# Fitting a minibinder to a bacterial four-helix bundle

This site on a bacterial four-helix bundle protein poses a mixed chemical problem: leucines and other nonpolar side chains lie near asparagines and basic residues. A binder has to cover the greasy surface without stranding polar groups away from water. All structures and outcomes here are computed rather than measured.

Target sequence: MYSLKWHKNLSEEKWFNRSRGQQVLMIANELNRAKNHIVTGRTDSVNECYERAFELTDLTSSDPKWRGKLKELRRFREVLAMQYTAEKKDIRMNTLLYIHLIRLSAEASRLLFPAKTIPK

Starting 85-residue binder: MKKVIKKLKKLVDKANVNNAQEAAKAFRKTIKKSGLDPKELVSAVSAYAHKHIKDPLKLDNAKQVIGYALVPPEGDEDEGDWLLN

Predicted starting complex, target first:
């Protein structure tokens, strides 16, 4: 049983009922918020966003739906940890994390990275 | 449908670092009030942004608005607020 610092109202039941796309999008939104805080120089807010992302990533890694991509989630978490512990937050690494995360879900990718050859 | 898409396009065109969350709330409400398929509306506006927004920073802001709109507001993961149920 997890003890969540940031998402105290989020149950495993509700989270595991989300599609992989919904789970990925919620984590990705923390990376978008972090990016905006990097731009405005709010380091404490950046760290909070990454802590929220860790919680969701860890909860997602417990979801049986991700069993086949667990290695990808673990690598994402390792790179996120490197970004979190870095004294200066690299906005380009934040963008890389965001792109790799979105690409773990075909649904999220289709919505946010539309194909340039969309049929007429 | 054309009026709904026009309103959504305006929201993403005006997006910036300071208004993205508020624009996303308006984006979500516009889709929910329309009764139209959220997936089709989001796909259309995302395709529009990729084709017509040339400034990389403005395109990024538009994509942030779309991303925020697809997820319930922070701290309240109410099932009723997810666009892609």
């Amino acid at each position: 049983m997890y003890s969540l610092k940031w998402h105290k109202n989020l149950s495993e039941e509700k989270w595991f009922n989300r599609s992989r796309g919904q789970q990925v999008l919620m984590i990705a939104n923390e990376l978008n918020r972090a990016k905006n805080h990097i731009v405005t120089g709010r380091t404490d807010s950046v760290n909070e966003c990454y802590e929220r992302a860790f919680e969701l990533t860890d909860l997602t890694s417990s979801d049986p739906k991700w069993r086949g991509k667990l290695k990808e989630l673990r690598r994402f978490r390792e790179v996120l940890a490197m970004q979190y512990t870095a004294e200066k937050k690299d906005i380009r690494m934040n963008t890389l994390l965001y792109i790799h995360l979105i690409r773990l879900s075909a649904e999220a990718s289709r919505l946010l990275f539309p194909a340039k050859t969309i049929p007429k | 449908m054309k009026k709904v898409i026009k309103k959504l396009k305006k929201l993403v065109d005006k997006a910036n670092v300071n208004n993205a969350q508020e624009a996303a709330k308006a984006f979500r409400k516009t889709i929910k009030k329309s009764g139209l398929d959220p997936k089709e509306l989001v796909s259309a506006v995302s395709a529009y942004a990729h084709k017509h927004i040339k400034d990389p920073l403005k395109l990024d802001n538009a994509k942030q608005v779309i991303g925020y709109a697809l997820v319930p507001p922070e701290g309240d993961e109410d099932e009723g607020d997810w666009l892609l149920n």

Each trial makes one mutation in the parent sequence, meaning the best binder so far.

## Helix 4 and the following loop

Trial 1 makes L70→F in binder helix 4, where leucine rests against target L25 and L111. The variant is predicted to be a badly compromised binder. Phenylalanine reaches both leucines, but binder V71 loses target L25, suggesting that shape matters here as well as hydrophobicity.

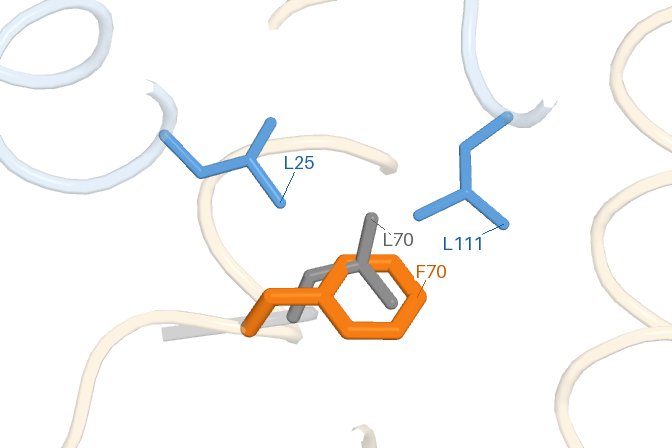
L70→F near target L25 and L111, with the old side chain gray, the new one orange and target residues blue. Each close-up shows one of several predicted models, with close polar atoms joined by dashes; the text counts only contacts that most of the models share.

Trial 2 replaces the same leucine with an amide, L70→N. The modelled consequence is greatly weakened binding. Asparagine keeps target L111 but loses L25, and its polar end probably suits this greasy spot poorly.

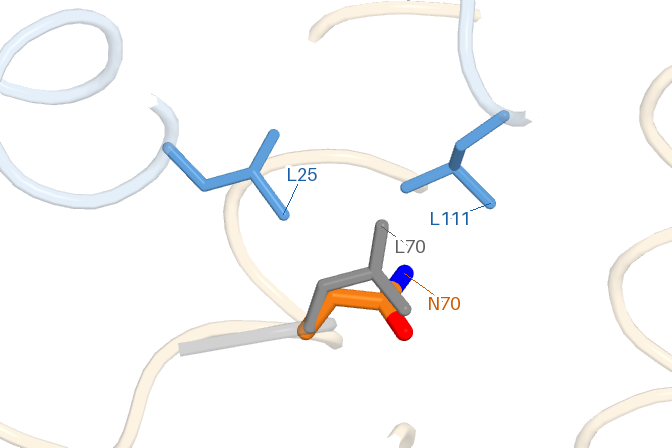
L70→N with target L25 and L111.

Trial 3, E77→R, changes a loop glutamate lying against target M26. The variant is expected to bind more strongly and becomes the parent sequence. Arginine only grazes target R18, but the binder shifts: its K39 meets target L111, and its H50 hydrogen-bonds to the target's L112 backbone. The benefit may come from this repositioning.

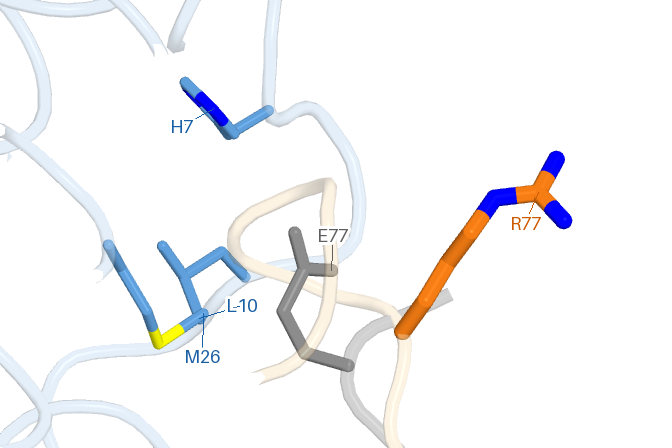
E77→R with target H7, L10 and M26.

Trial 4 returns to the leucine touching target L25 and L111, with L70→Y. The variant is modelled as a far poorer binder. It cannot be placed reliably, so no contacts explain the loss, though a bulky ring may simply fit badly.

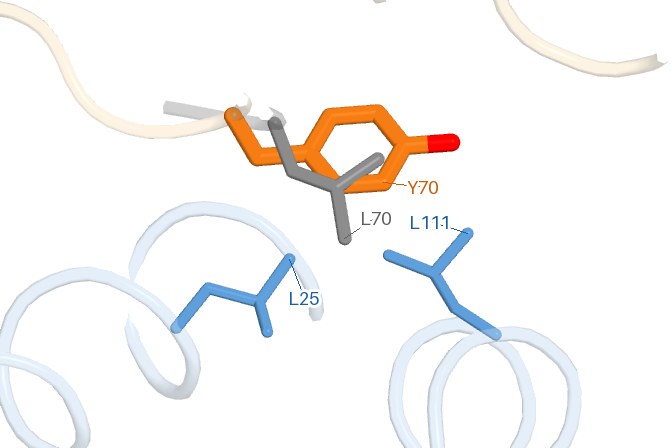
L70→Y with target L25 and L111.

Trial 5 is L84→H. This loop leucine touches target Q22, E107 and L111, and its backbone hydrogen-bonds to Q22. The predicted consequence is much weaker binding. Histidine finds no lasting partner and the binder moves, suggesting that leucine anchors the tail.

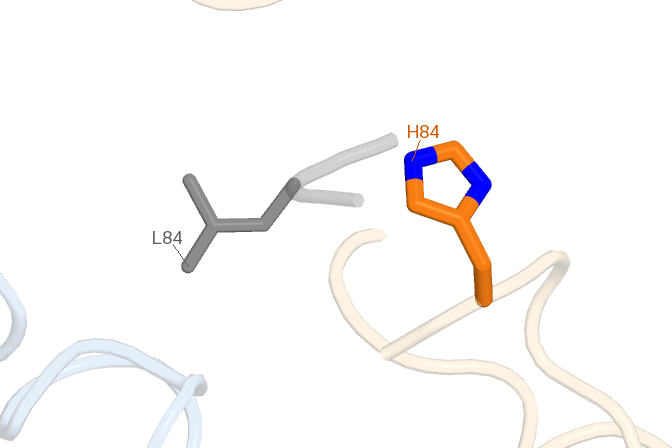
L84→H, with the old binder laid onto the new pose and no target residue close enough to draw.

## The faces of helices 3 and 4

Trial 6, D60→S, changes a helix 4 aspartate that touches target K35, though it no longer forms the starting design's salt bridge. The variant is expected to bind more strongly and is carried forward. Serine keeps that contact and hydrogen-bonds to target N36, while binder L57 reaches target V39. A small hydroxyl side chain may let the helix settle better.

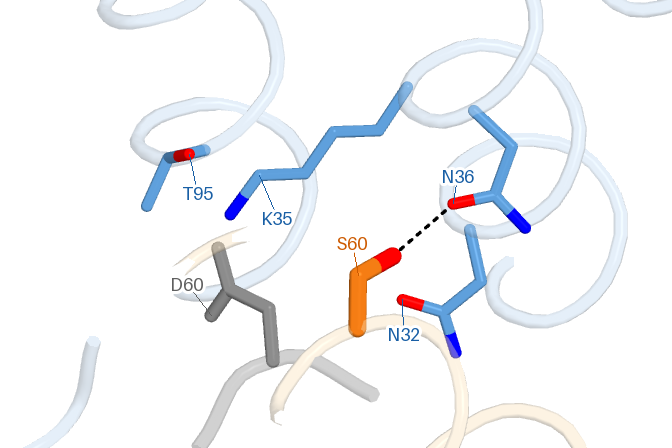
D60→S with target N32, K35, N36 and T95.

Trial 7 makes G67→S in helix 4, where the glycine backbone hydrogen-bonds to target N29. The variant is predicted to be a compromised binder. Serine bonds to target Y98 instead, and binder L57 loses target V39. Even a small side chain may disturb the helix's close approach.

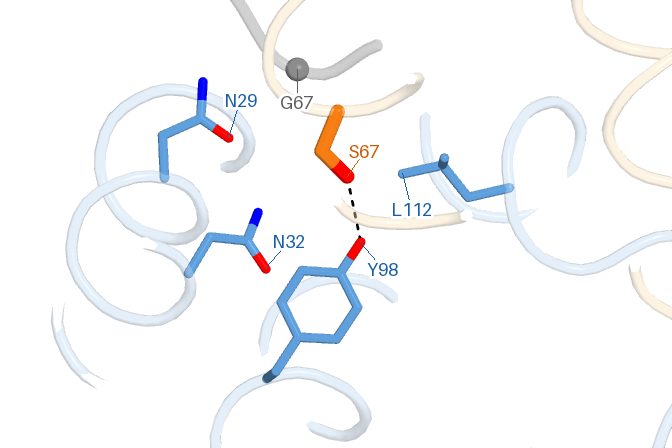
G67→S with target N29, N32, Y98 and L112.

Trial 8, S43→R, alters a helix 3 serine that hydrogen-bonds to the target's R110 backbone and touches P114. The computed consequence is preserved binding, and the parent sequence stays. Arginine lies along target R110, L111 and P114, perhaps offsetting the lost hydrogen bond.

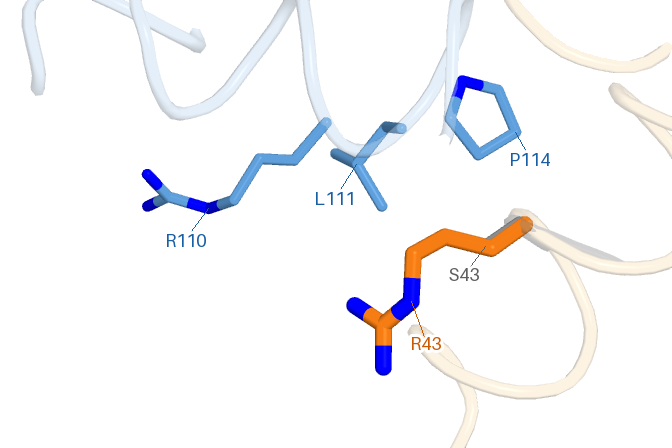
S43→R with target R110, L111 and P114.

Trial 9 makes S46→E one turn along, where serine hydrogen-bonds to the target's L111 backbone and nestles against L112 and P114. The variant is expected to bind far more weakly. No reliable bound arrangement emerges; glutamate is plausibly too long, and cannot normally donate serine's hydrogen bond.

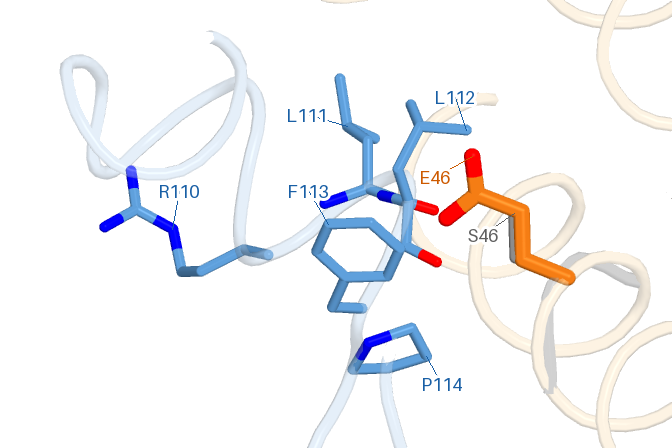
S46→E laid onto the earlier design's pose, with target R110 through P114.

Trial 10, N61→Q, lengthens a helix 4 amide that hydrogen-bonds to target N36. The variant is modelled as a severely compromised binder. Glutamine holds no consistent contact, suggesting that the bond needs the amide at just this reach.

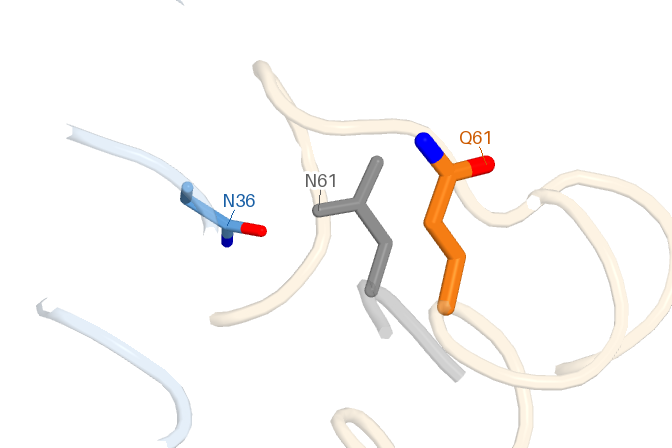
N61→Q with target N36.

Trial 11, Q64→N, shortens a helix 4 amide resting against target N32. The predicted consequence is greatly weakened binding. Asparagine keeps that contact and adds a hydrogen bond to target N36, but the binder shifts and its K39 loses target E107 and L111. The shorter side chain may gain its bond at the expense of helix 3.

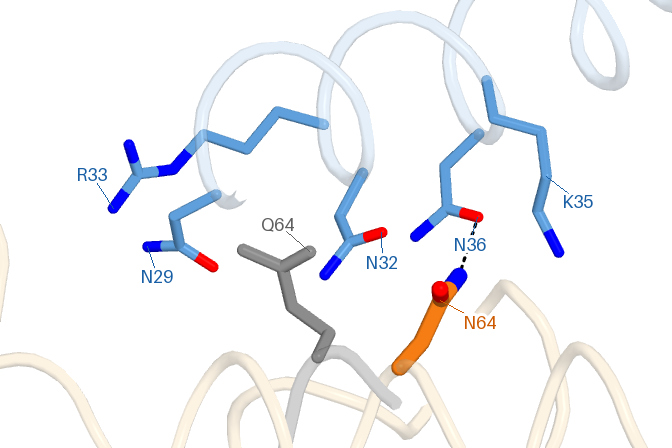
Q64→N with target N29, N32, R33, K35 and N36.

## Around the target's M26, N36 and Y98

Trial 12, P72→Y, replaces a loop proline that just brushes target M26. The variant is expected to bind more weakly than the parent sequence. Tyrosine lies against target M26 and N29, but the binder moves, breaking the salt bridge from its K39 to target E107. The local gain apparently fails to repay losses elsewhere.

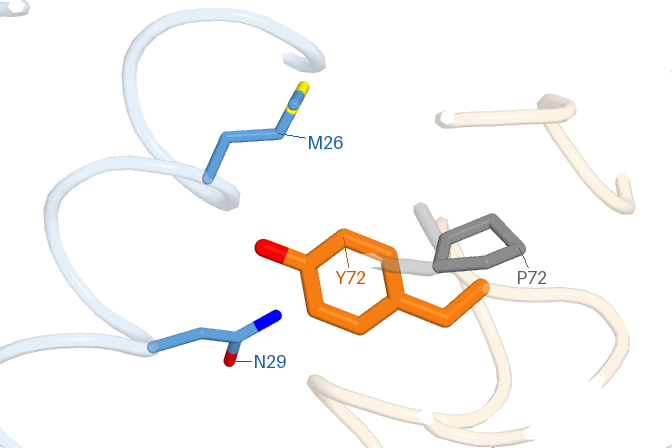
P72→Y with target M26 and N29.

Trial 13, N61→L, swaps the asparagine bonded to target N36 for a similarly sized hydrocarbon. The variant is predicted to be a much poorer binder. Its placement is uncertain, but leucine's side chain cannot hydrogen-bond, consistent with a need for a well-positioned amide.

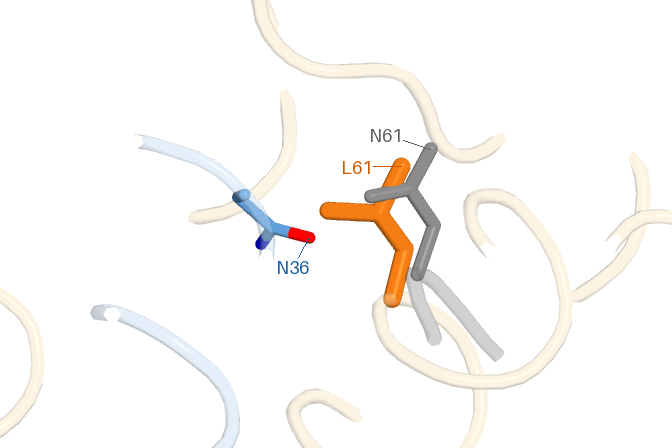
N61→L with target N36.

Trial 14 makes K63→L in helix 4, where lysine touches target Y98 and hydrogen-bonds to the target's K120 backbone. The computed consequence is strengthened binding, and the mutation joins the parent sequence. Leucine only skims target Y98, L112 and F113, while binder L57 gains target K35. These largely nonpolar neighbors may prefer an uncharged residue, though such light contacts explain little.

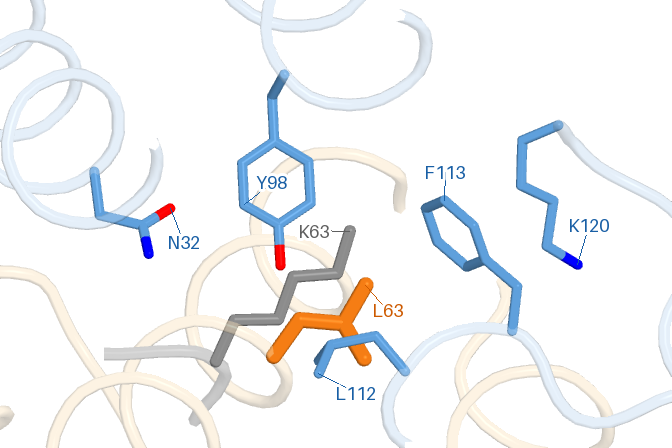
K63→L with target N32, Y98, L112, F113 and K120.

## The loop and the helical faces

Trial 15, G75→W, changes a loop glycine with no regular target partner. The variant is expected to bind on par with the parent sequence, which is retained. Tryptophan spreads over target L10, K14, W15, R18 and M26, but the binder shifts, losing its K39 salt bridge and L84 backbone hydrogen bond. Gains and losses seem to cancel.

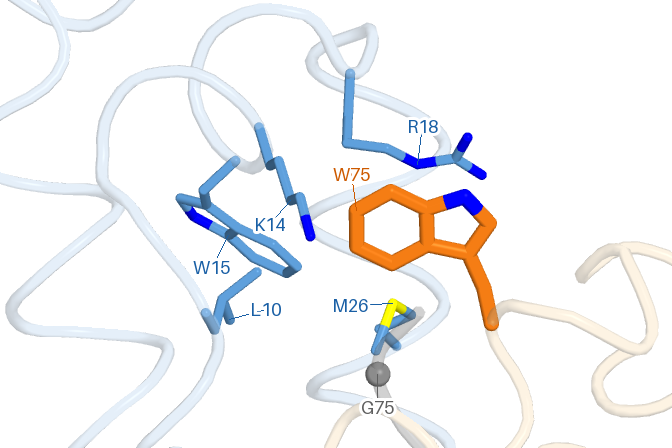
G75→W, with the old binder laid onto the new pose, beside target L10, K14, W15, R18 and M26.

Trial 16, G67→L, replaces the helix 4 glycine, now only lightly touching target N29. The variant is modelled as a badly compromised binder. Leucine meets target L25, A28 and N32, but the binder moves and its V17 and K39 lose contacts. As with serine, added bulk probably unseats the helix.

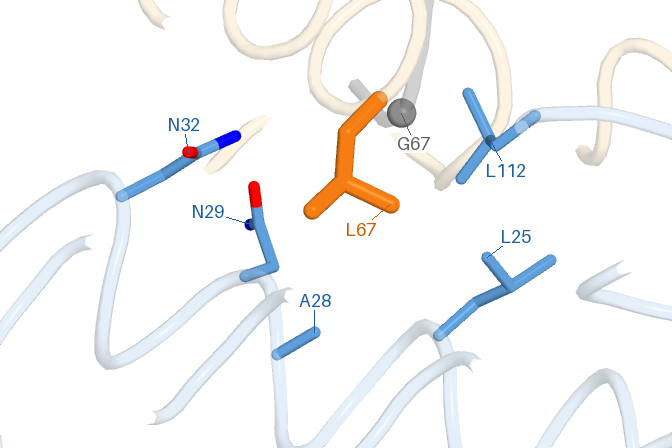
G67→L with target L25, A28, N29, N32 and L112.

Trial 17, S46→F, replaces the serine bonded to the target's L111 backbone beside L112 and P114. The predicted consequence is far weaker binding. There is no dependable complex to inspect, but like glutamate, phenylalanine is larger and lacks the hydroxyl, which may account for both results.

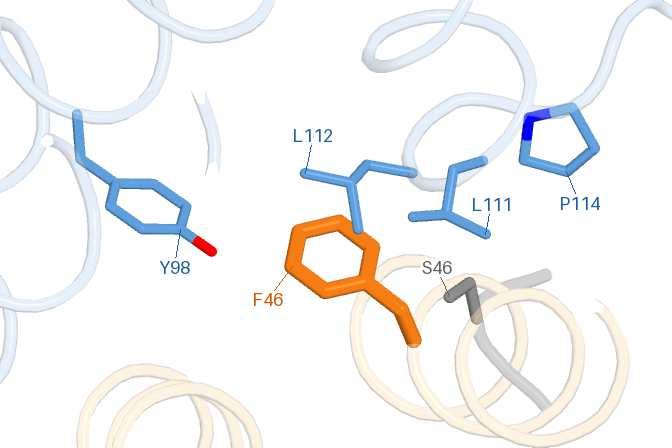
S46→F with target Y98, L111, L112 and P114.

## The whole interface

The best design comes from trial 14 and carries E77→R, D60→S and K63→L. It is predicted to bind far better than the start.

Final sequence: MKKVIKKLKKLVDKANVNNAQEAAKAFRKTIKKSGLDPKELVSAVSAYAHKHIKDPLKLSNALQVIGYALVPPEGDRDEGDWLLN

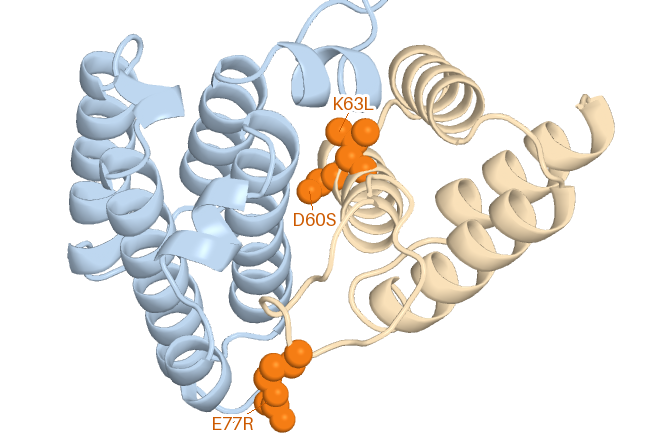
The final complex, with the target pale blue, the binder pale orange and side chains that differ from the start as orange spheres.

The predictions favor aliphatic side chains over the target's leucines: binder L70 against target L25 and L111, and binder L84 against target Q22 and L111. They also favor polar groups of precise length, with binder S46 bonding to the target's L111 backbone, and binder N61 and Q64 facing the target's N32, K35 and N36 patch. On the binder, serine is preferred to aspartate at 60, leucine to lysine at 63, and arginine to glutamate at 77, the last probably indirectly.

The predictions argue against rings or an amide at binder position 70, histidine at 84, tyrosine at 72, bulk at 46, side chains at glycine 67, and resized amides at 61 or 64. Positions 43 and 75 tolerate the larger residues tried without benefiting, so extra contact seems worthwhile only when both helices stay well seated.